# Shaping a minibinder against HI0074

The surface under this binder is a stretch of helices and adjoining loops, with hydrophobic side chains flanked by charged ones. It belongs to the nucleotidyltransferase substrate binding protein HI0074 from Cellulosilyticum.

Target sequence: METTFCREGKSLSYAELTQMLGNMIEKNILGELDQEALEKFYLRLFETTYAKIRDYLELKNYKVVNYRQGLLTASQVKLITKPEVWYEALERKNLIDQGKTTDHLRRFIIDTYYEEMRVLLSVLGEK

Starting binder, 63 residues in three helices: SSQEEMEELMREYLAELIRSAMRAGKSSEEILRVFRENYPELLEIVAELIEEAEAEEEEEAEQ

Here is the predicted structure of the unmutated complex.
């Protein structure tokens, strides 16, 4: 990485990065043009996070054949605790993939999805 | 690591914001001013991303 995210000469932690990103998304500093960037970011965020779920399940010898089945299995083995949030996350991803809008995406990311991601990373032992 | 992955995601988000702003006609000076006022800790990253986006525009214009 050419330049890192730092404050006062110290690399930002995962928690600090997510807090900064949430603030940036909420401020919407570039106006309506932020929506496209937000949607692309959300898709990458979902894919990156889901890959961790899939990799964990495959390491434990569970077969993963699609997004929905993987989330169900993850819930059954207690990797995730609020499957309804992840099903909503998947539905929002699918809408964006279809070129459709999804209401209140910023609120969902900031108020709901980030907390589920933090819980997942804690269960996986990641910092 | 999760921290490194989040940094990459944030960098990608910033890059897309900058490209969108430039397509909307904002100058590099305008973009830097917005970030200086709101996120001065990101100025170095934003400056790098602006240079990358300007290079992309120059390459496209030469084709």

Nothing here is measured: the structures and binding changes all come from computer prediction. Each round mutates the best design so far, called the reference, and is compared with it.

## Round 1: E4→K

Q: Binder E4, in helix 1, has no steady contact with the target. Is E4→K predicted to harm binding?

A: No, it is predicted to be neutral, and the reference stands. The lysine only grazes target E2, probably too little for the charge reversal to matter.

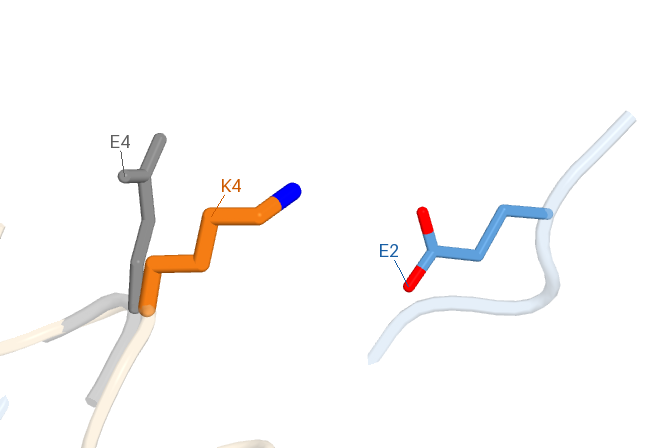
E4→K beside target E2, with the old side chain gray, the new one orange and target residues blue. Dashes in these pictures mark polar contacts in a single prediction; the text counts only contacts that most of the models share.

## Round 2: E12→D + Y39→F

Q: Binder E12, in helix 1, forms a salt bridge with target R44. Loop residue Y39 hydrogen-bonds to target N23 and the M24 backbone, and packs against M24 and I29. Which way does E12→D + Y39→F shift predicted affinity?

A: Upward, and both mutations enter the reference. D12 keeps the salt bridge. F39 gives up the hydrogen bonds but rests against target N23, M24, K27 and I29, while binder N38 gains a hydrogen bond to K27. This pocket may value the ring more than the hydroxyl, though either mutation could be responsible.

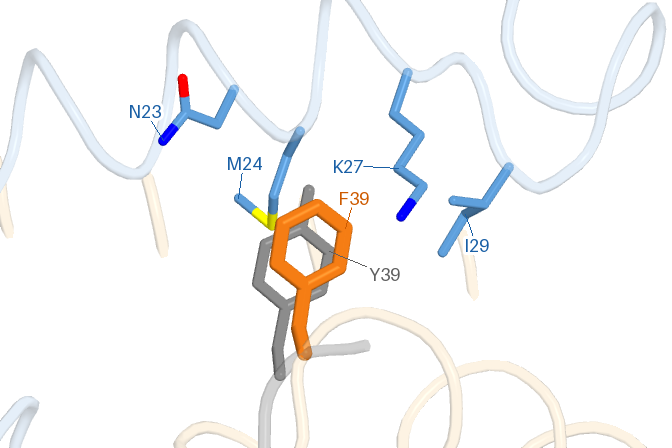
Y39→F among target N23, M24, K27 and I29.

## Round 3: L17→K

Q: Binder L17, in helix 1, lies against target L30, D34 and A37. Gain, loss or no change from L17→K?

A: A predicted gain, and K17 is carried forward. The lysine hydrogen-bonds to the backbone of target I29 and G31 and packs against I29 and L33. It likely suits this loop because its carbon chain can cover hydrophobic groups while its amine reaches exposed carbonyls.

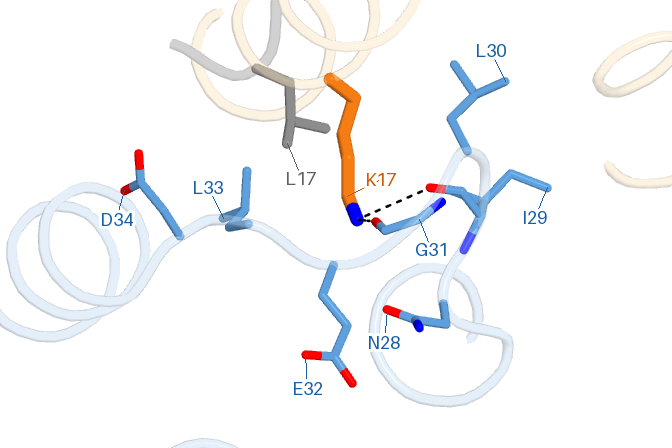
L17→K beside the target stretch from N28 to D34.

## Round 4: Q3→L

Q: Binder Q3, near the start of helix 1, hydrogen-bonds to the backbone of target L12 and Y14. Would leaving Q3→L off the panel mean missing a better binder?

A: No, it is predicted to bind about the same, so Q3 stays. Leucine loses the hydrogen bonds and leans on target Y14, perhaps an even trade.

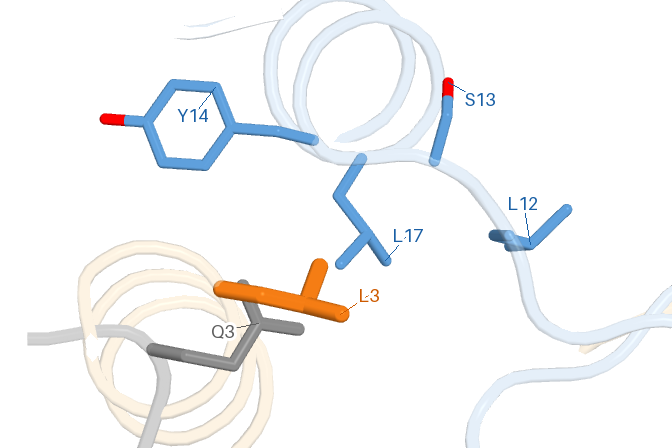
Q3→L near target L12, S13, Y14 and L17.

## Round 5: M6→E + E7→F + L9→I + R11→E

Q: In helix 1, binder M6 touches target Y14 and L17, E7 touches F5, and L9 sits among L21, F41, R44 and L45. Binder R11 pairs with target E2 and contacts T3 and F5. Is M6→E + E7→F + L9→I + R11→E worth pursuing?

A: No, it is predicted to bind far worse. F7 reaches target T3 and F5, but E6 retains only Y14, I9 only L45, and E11 loses the salt bridge. Thinner packing and acids in unfavorable surroundings may both contribute; the blame cannot be divided.

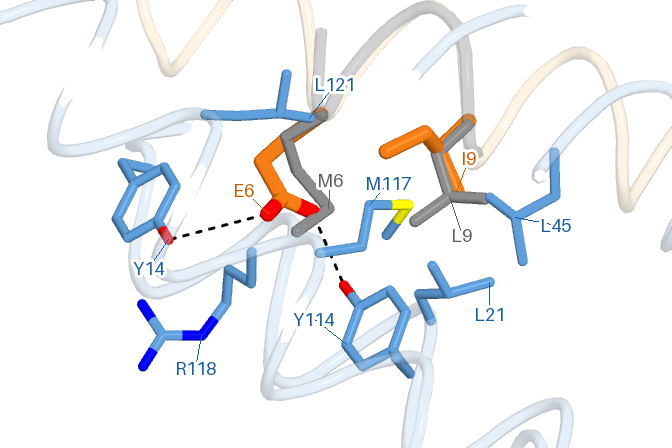
L9→I and M6→E near target Y14, L21 and L45, with the old binder laid onto the new pose.

## Round 6: E5→Q + L9→M + R11→H + K17→Y

Q: Binder E5 just brushes target T48, L9 fills the patch around F41, R11 pairs with E2, and K17 holds the I29 loop. Is E5→Q + L9→M + R11→H + K17→Y deleterious?

A: Yes, the prediction is worse. Y17 still bonds to the loop backbone, and Q5 touches target K52 and L121. However, M9 leaves target L21, F41 and R44, and H11 touches only M1. Those losses may outweigh the new contacts, although no mutation is isolated.

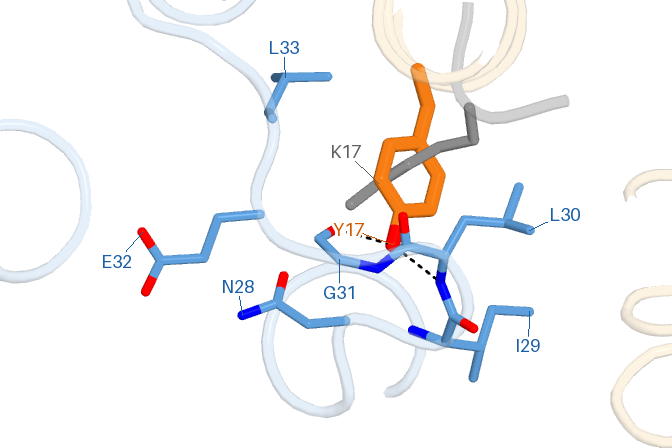
K17→Y against the target loop from N28 to L33.

## Round 7: E48→Q

Q: Binder E48, in helix 3, hydrogen-bonds to the side chain and backbone of target T3. Which way does E48→Q move predicted affinity?

A: Neither way, and the reference stays. Glutamine makes the same bonds, suggesting that the charge is dispensable.

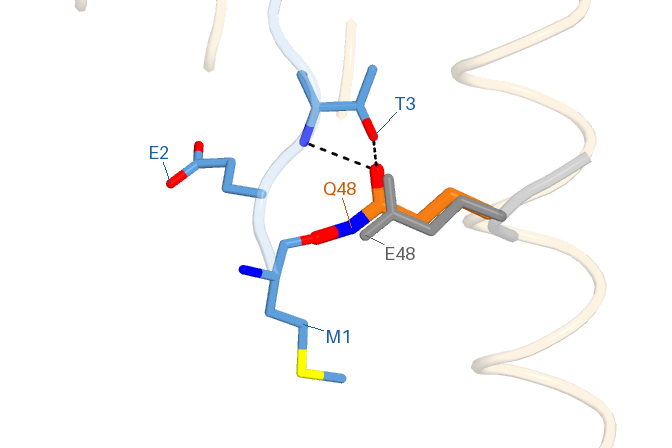
E48→Q beside target M1, E2 and T3.

## Round 8: M6→P + E8→H + F35→L + F39→M

Q: Binder M6 covers target Y14 and L17, and E8 grazes R44. F35, in helix 2, meets target I29 and L30, while F39 spans M20 to I29. Gain, loss or no change from M6→P + E8→H + F35→L + F39→M?

A: A large predicted loss. The variant cannot be placed reliably on the target, so its contacts offer no explanation. Proline may disturb helix 1, and removing the aromatic rings may weaken packing.

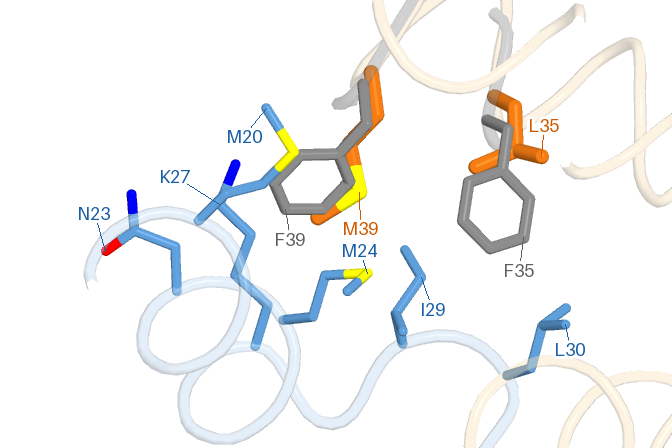
F39→M and F35→L near target M24, I29 and L30, with the variant laid onto the earlier design's pose.

## Round 9: L9→V

Q: Binder L9 contacts target L21, F41, R44 and L45. Would skipping L9→V mean overlooking a better binder?

A: No, predicted binding is about the same, and L9 remains. Valine keeps target F41 and R44, so a smaller hydrophobic group seems sufficient. This also cautions against blaming position 9 for rounds 5 and 6.

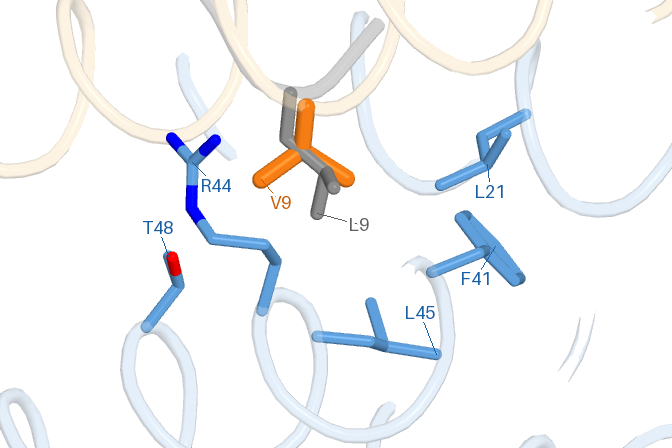
L9→V facing target L21, F41, R44, L45 and T48.

## Round 10: Q3→F

Q: Binder Q3 bonds to the backbone of target L12 and Y14. Is Q3→F worth pursuing for binding?

A: No, it is predicted to bind worse, even though the ring touches target L12, S13, Y14 and L17. Leucine loses the same hydrogen bonds harmlessly, so the ring's bulk or rigidity is the likelier problem.

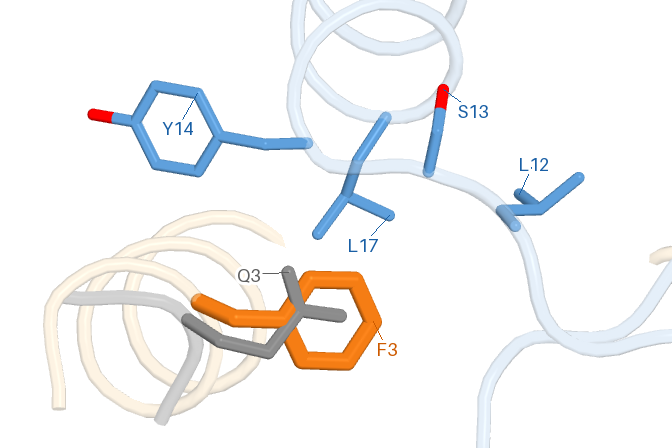
Q3→F against target L12, S13, Y14 and L17.

## Round 11: Q3→W + E48→Y

Q: Binder Q3 bonds to the target's L12 and Y14 backbone, and E48 to its T3. Is Q3→W + E48→Y harmful?

A: Yes, predicted binding falls. W3 keeps the L12 bond and packs against target Y14 and L17. Y48 exchanges its T3 bonds for contact with M1, and binder R11 loses its salt bridge to E2. A poor fit for aromatics at position 3 would agree with round 10, but Y48 may share the cost.

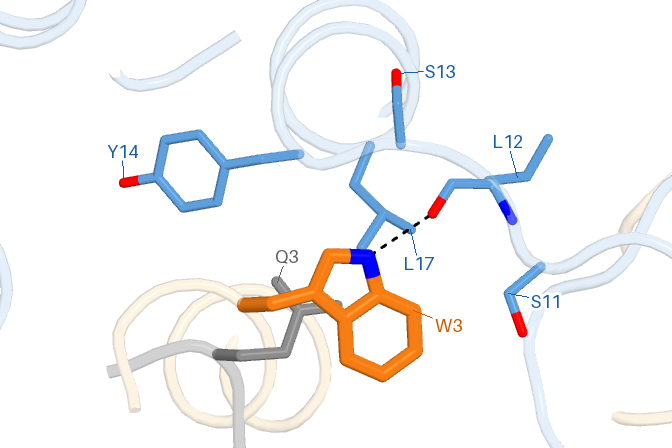
Q3→W near target S11, L12, S13, Y14 and L17.

## Round 12: A21→Q + L42→S

Q: Binder A21, in helix 1, touches target L30, and L42, in helix 3, covers F5, M20 and M24. In which direction does A21→Q + L42→S shift predicted affinity?

A: Downward. Q21 adds a hydrogen bond to the target's L30 backbone, but S42 reaches only F5. A small polar side chain probably leaves the methionines poorly covered, though the pair is only tested together.

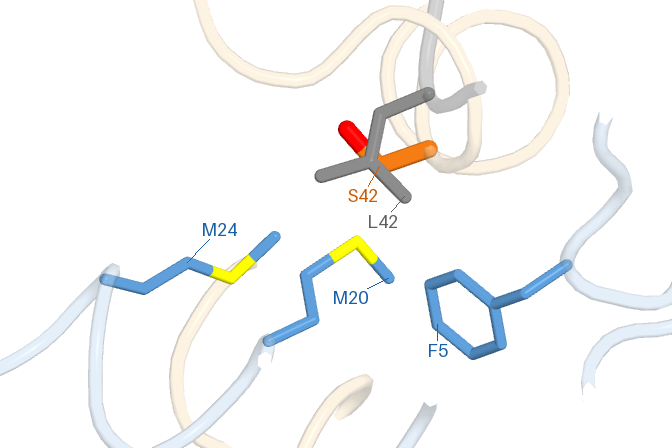
L42→S facing target F5, M20 and M24.

## Round 13: L9→D + Y13→M

Q: Binder L9 and Y13, a helical turn apart, share target L21 and F41; Y13 also meets M24, I25 and L33. Gain, loss or no change from L9→D + Y13→M?

A: A predicted loss, with a different pose. D9 now lies against target Y14, and M13 against T18, G22 and I25. Adding a charge while removing a large ring plausibly undoes the original hydrophobic fit.

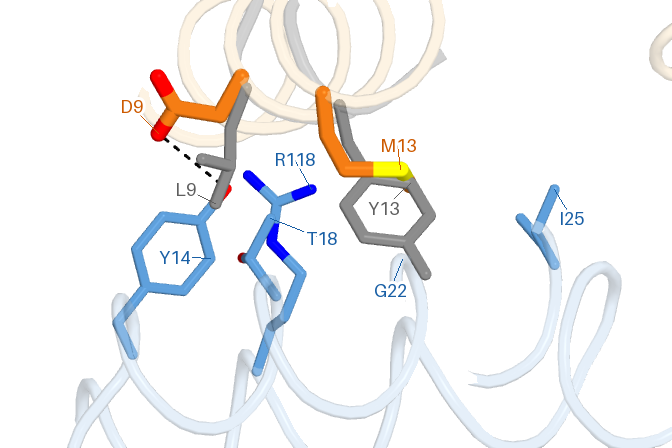
Y13→M and L9→D near target Y14, T18, G22 and I25, with the old binder laid onto the new pose.

## Round 14: L14→F

Q: Binder L14, in helix 1, rests on target F5 and M24. Would dropping L14→F cost us a better binder?

A: No, predicted binding declines sharply. Phenylalanine touches the same residues, so its own contacts do not explain the drop. Binder M10 loses target M24 and K17 loses packing against I29, hinting that the rigid ring crowds the interface.

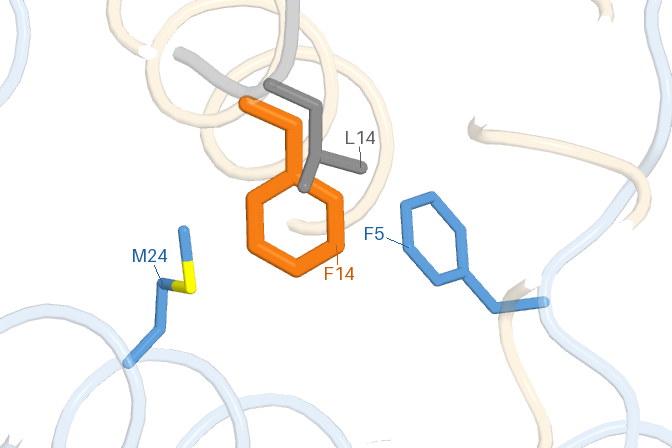
L14→F against target F5 and M24.

## Round 15: E44→L

Q: Binder E44, in helix 3, lies against target T3. Is E44→L worth pursuing?

A: Not for binding, which is predicted to be unchanged, so E44 stays. Leucine hardly reaches T3, suggesting that this peripheral contact contributes little.

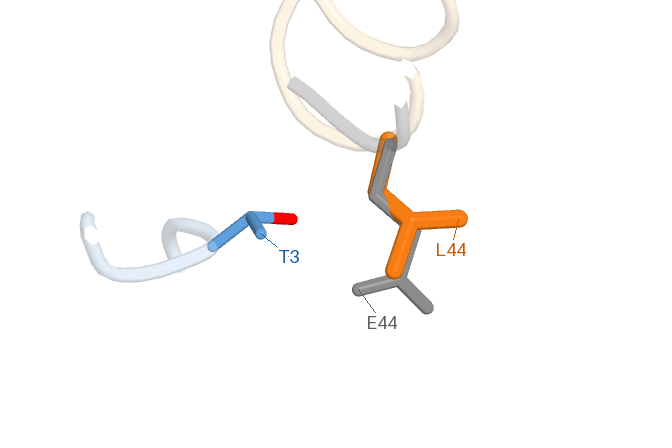
E44→L beside target T3.

## Round 16: M6→E + D12→P

Q: Binder M6 packs against target Y14 and L17, and D12 pairs with R44. Is M6→E + D12→P deleterious?

A: Yes, severely so in the prediction, and the pose shifts. E6 leaves its hydrophobic partners for a salt bridge with target R7. P12 touches R44 without pairing charges and may distort the helix. Every variant replacing M6 fares far worse, but each carries other mutations too.

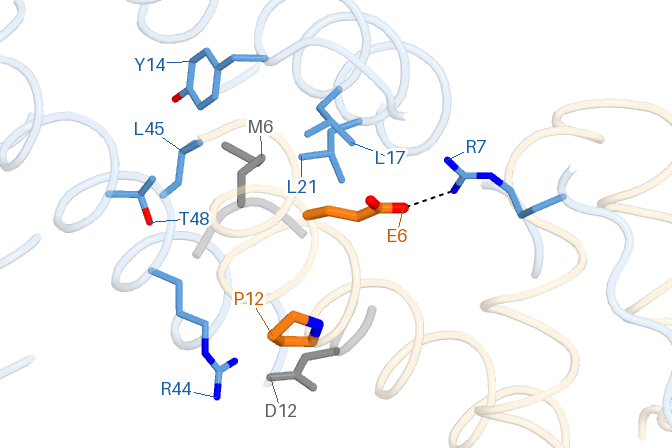
M6→E and D12→P with target R7, Y14, L17 and R44.

## Round 17: Q3→N + M10→V + L14→M + E16→L

Q: Binder Q3 bonds to the target backbone, and M10 contacts target F5, L17, M20, L21 and M24. Binder L14 meets target F5 and M24, and E16 touches L33. Which way does Q3→N + M10→V + L14→M + E16→L shift predicted affinity?

A: Upward, and all four mutations join the reference. N3 preserves the backbone bonds and packs against target Y14. V10 keeps only F5 and L21, M14 retains F5 and M24, and L16 offers L33 a hydrophobic partner. Flexible methionine beside a smaller valine may fit where phenylalanine struggles, but no single mutation can take the credit.

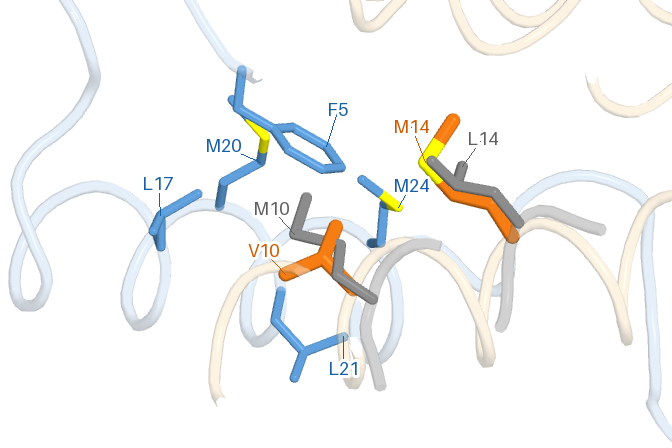
M10→V and L14→M facing target F5, L17, M20, L21 and M24.

## Round 18: E5→D

Q: Binder E5 makes only glancing contact with target T48 and K52. Gain, loss or no change from E5→D?

A: No predicted change, so E5 stays. Aspartate settles against T48 while binder S2 loses its contacts with target Y14 and K52, apparently a minor rearrangement at the edge.

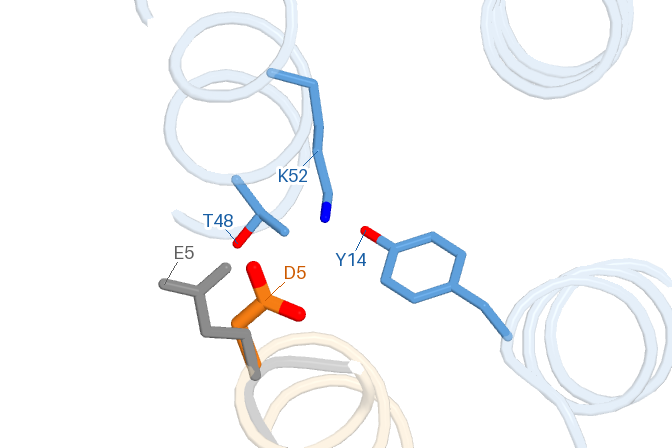
E5→D near target Y14, T48 and K52.

## What this target wants

The best design is the reference from round 17, carrying Q3→N + M10→V + E12→D + L14→M + E16→L + L17→K + Y39→F. It is predicted to bind far better than the start, with a confidently modelled interface.

Final sequence: SSNEEMEELVRDYMALKIRSAMRAGKSSEEILRVFRENFPELLEIVAELIEEAEAEEEEEAEQ

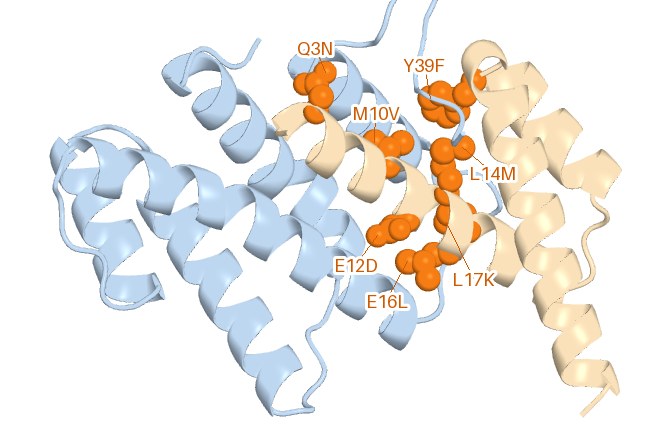
The final complex, with the target pale blue, the binder pale orange and side chains that differ from the start as orange spheres.

The predictions favor a hydrophobic face on helix 1: binder M6, L9, V10, Y13 and M14 covering target F5, Y14, L17, L21, M24 and F41. Position 9 also accepts valine. Binder F35, F39 and L42 extend that cover across target M20, M24, I29 and L30, and L16 meets L33.

Around this core, the favored design places lysine at binder position 17 against the target's loop backbone, the best-isolated gain. It has a small amide at 3, arginine at 11 for target E2, an acid at 12 for R44, and a hydrogen-bonding group at 48 for T3. Binder positions 4, 5 and 44 tolerate the substitutions tried.

The predictions most clearly disfavor phenylalanine at binder positions 3 and 14. With less certainty, because these come in combinations, they also argue against acids at 6 or 9, serine at 42 and proline within helix 1.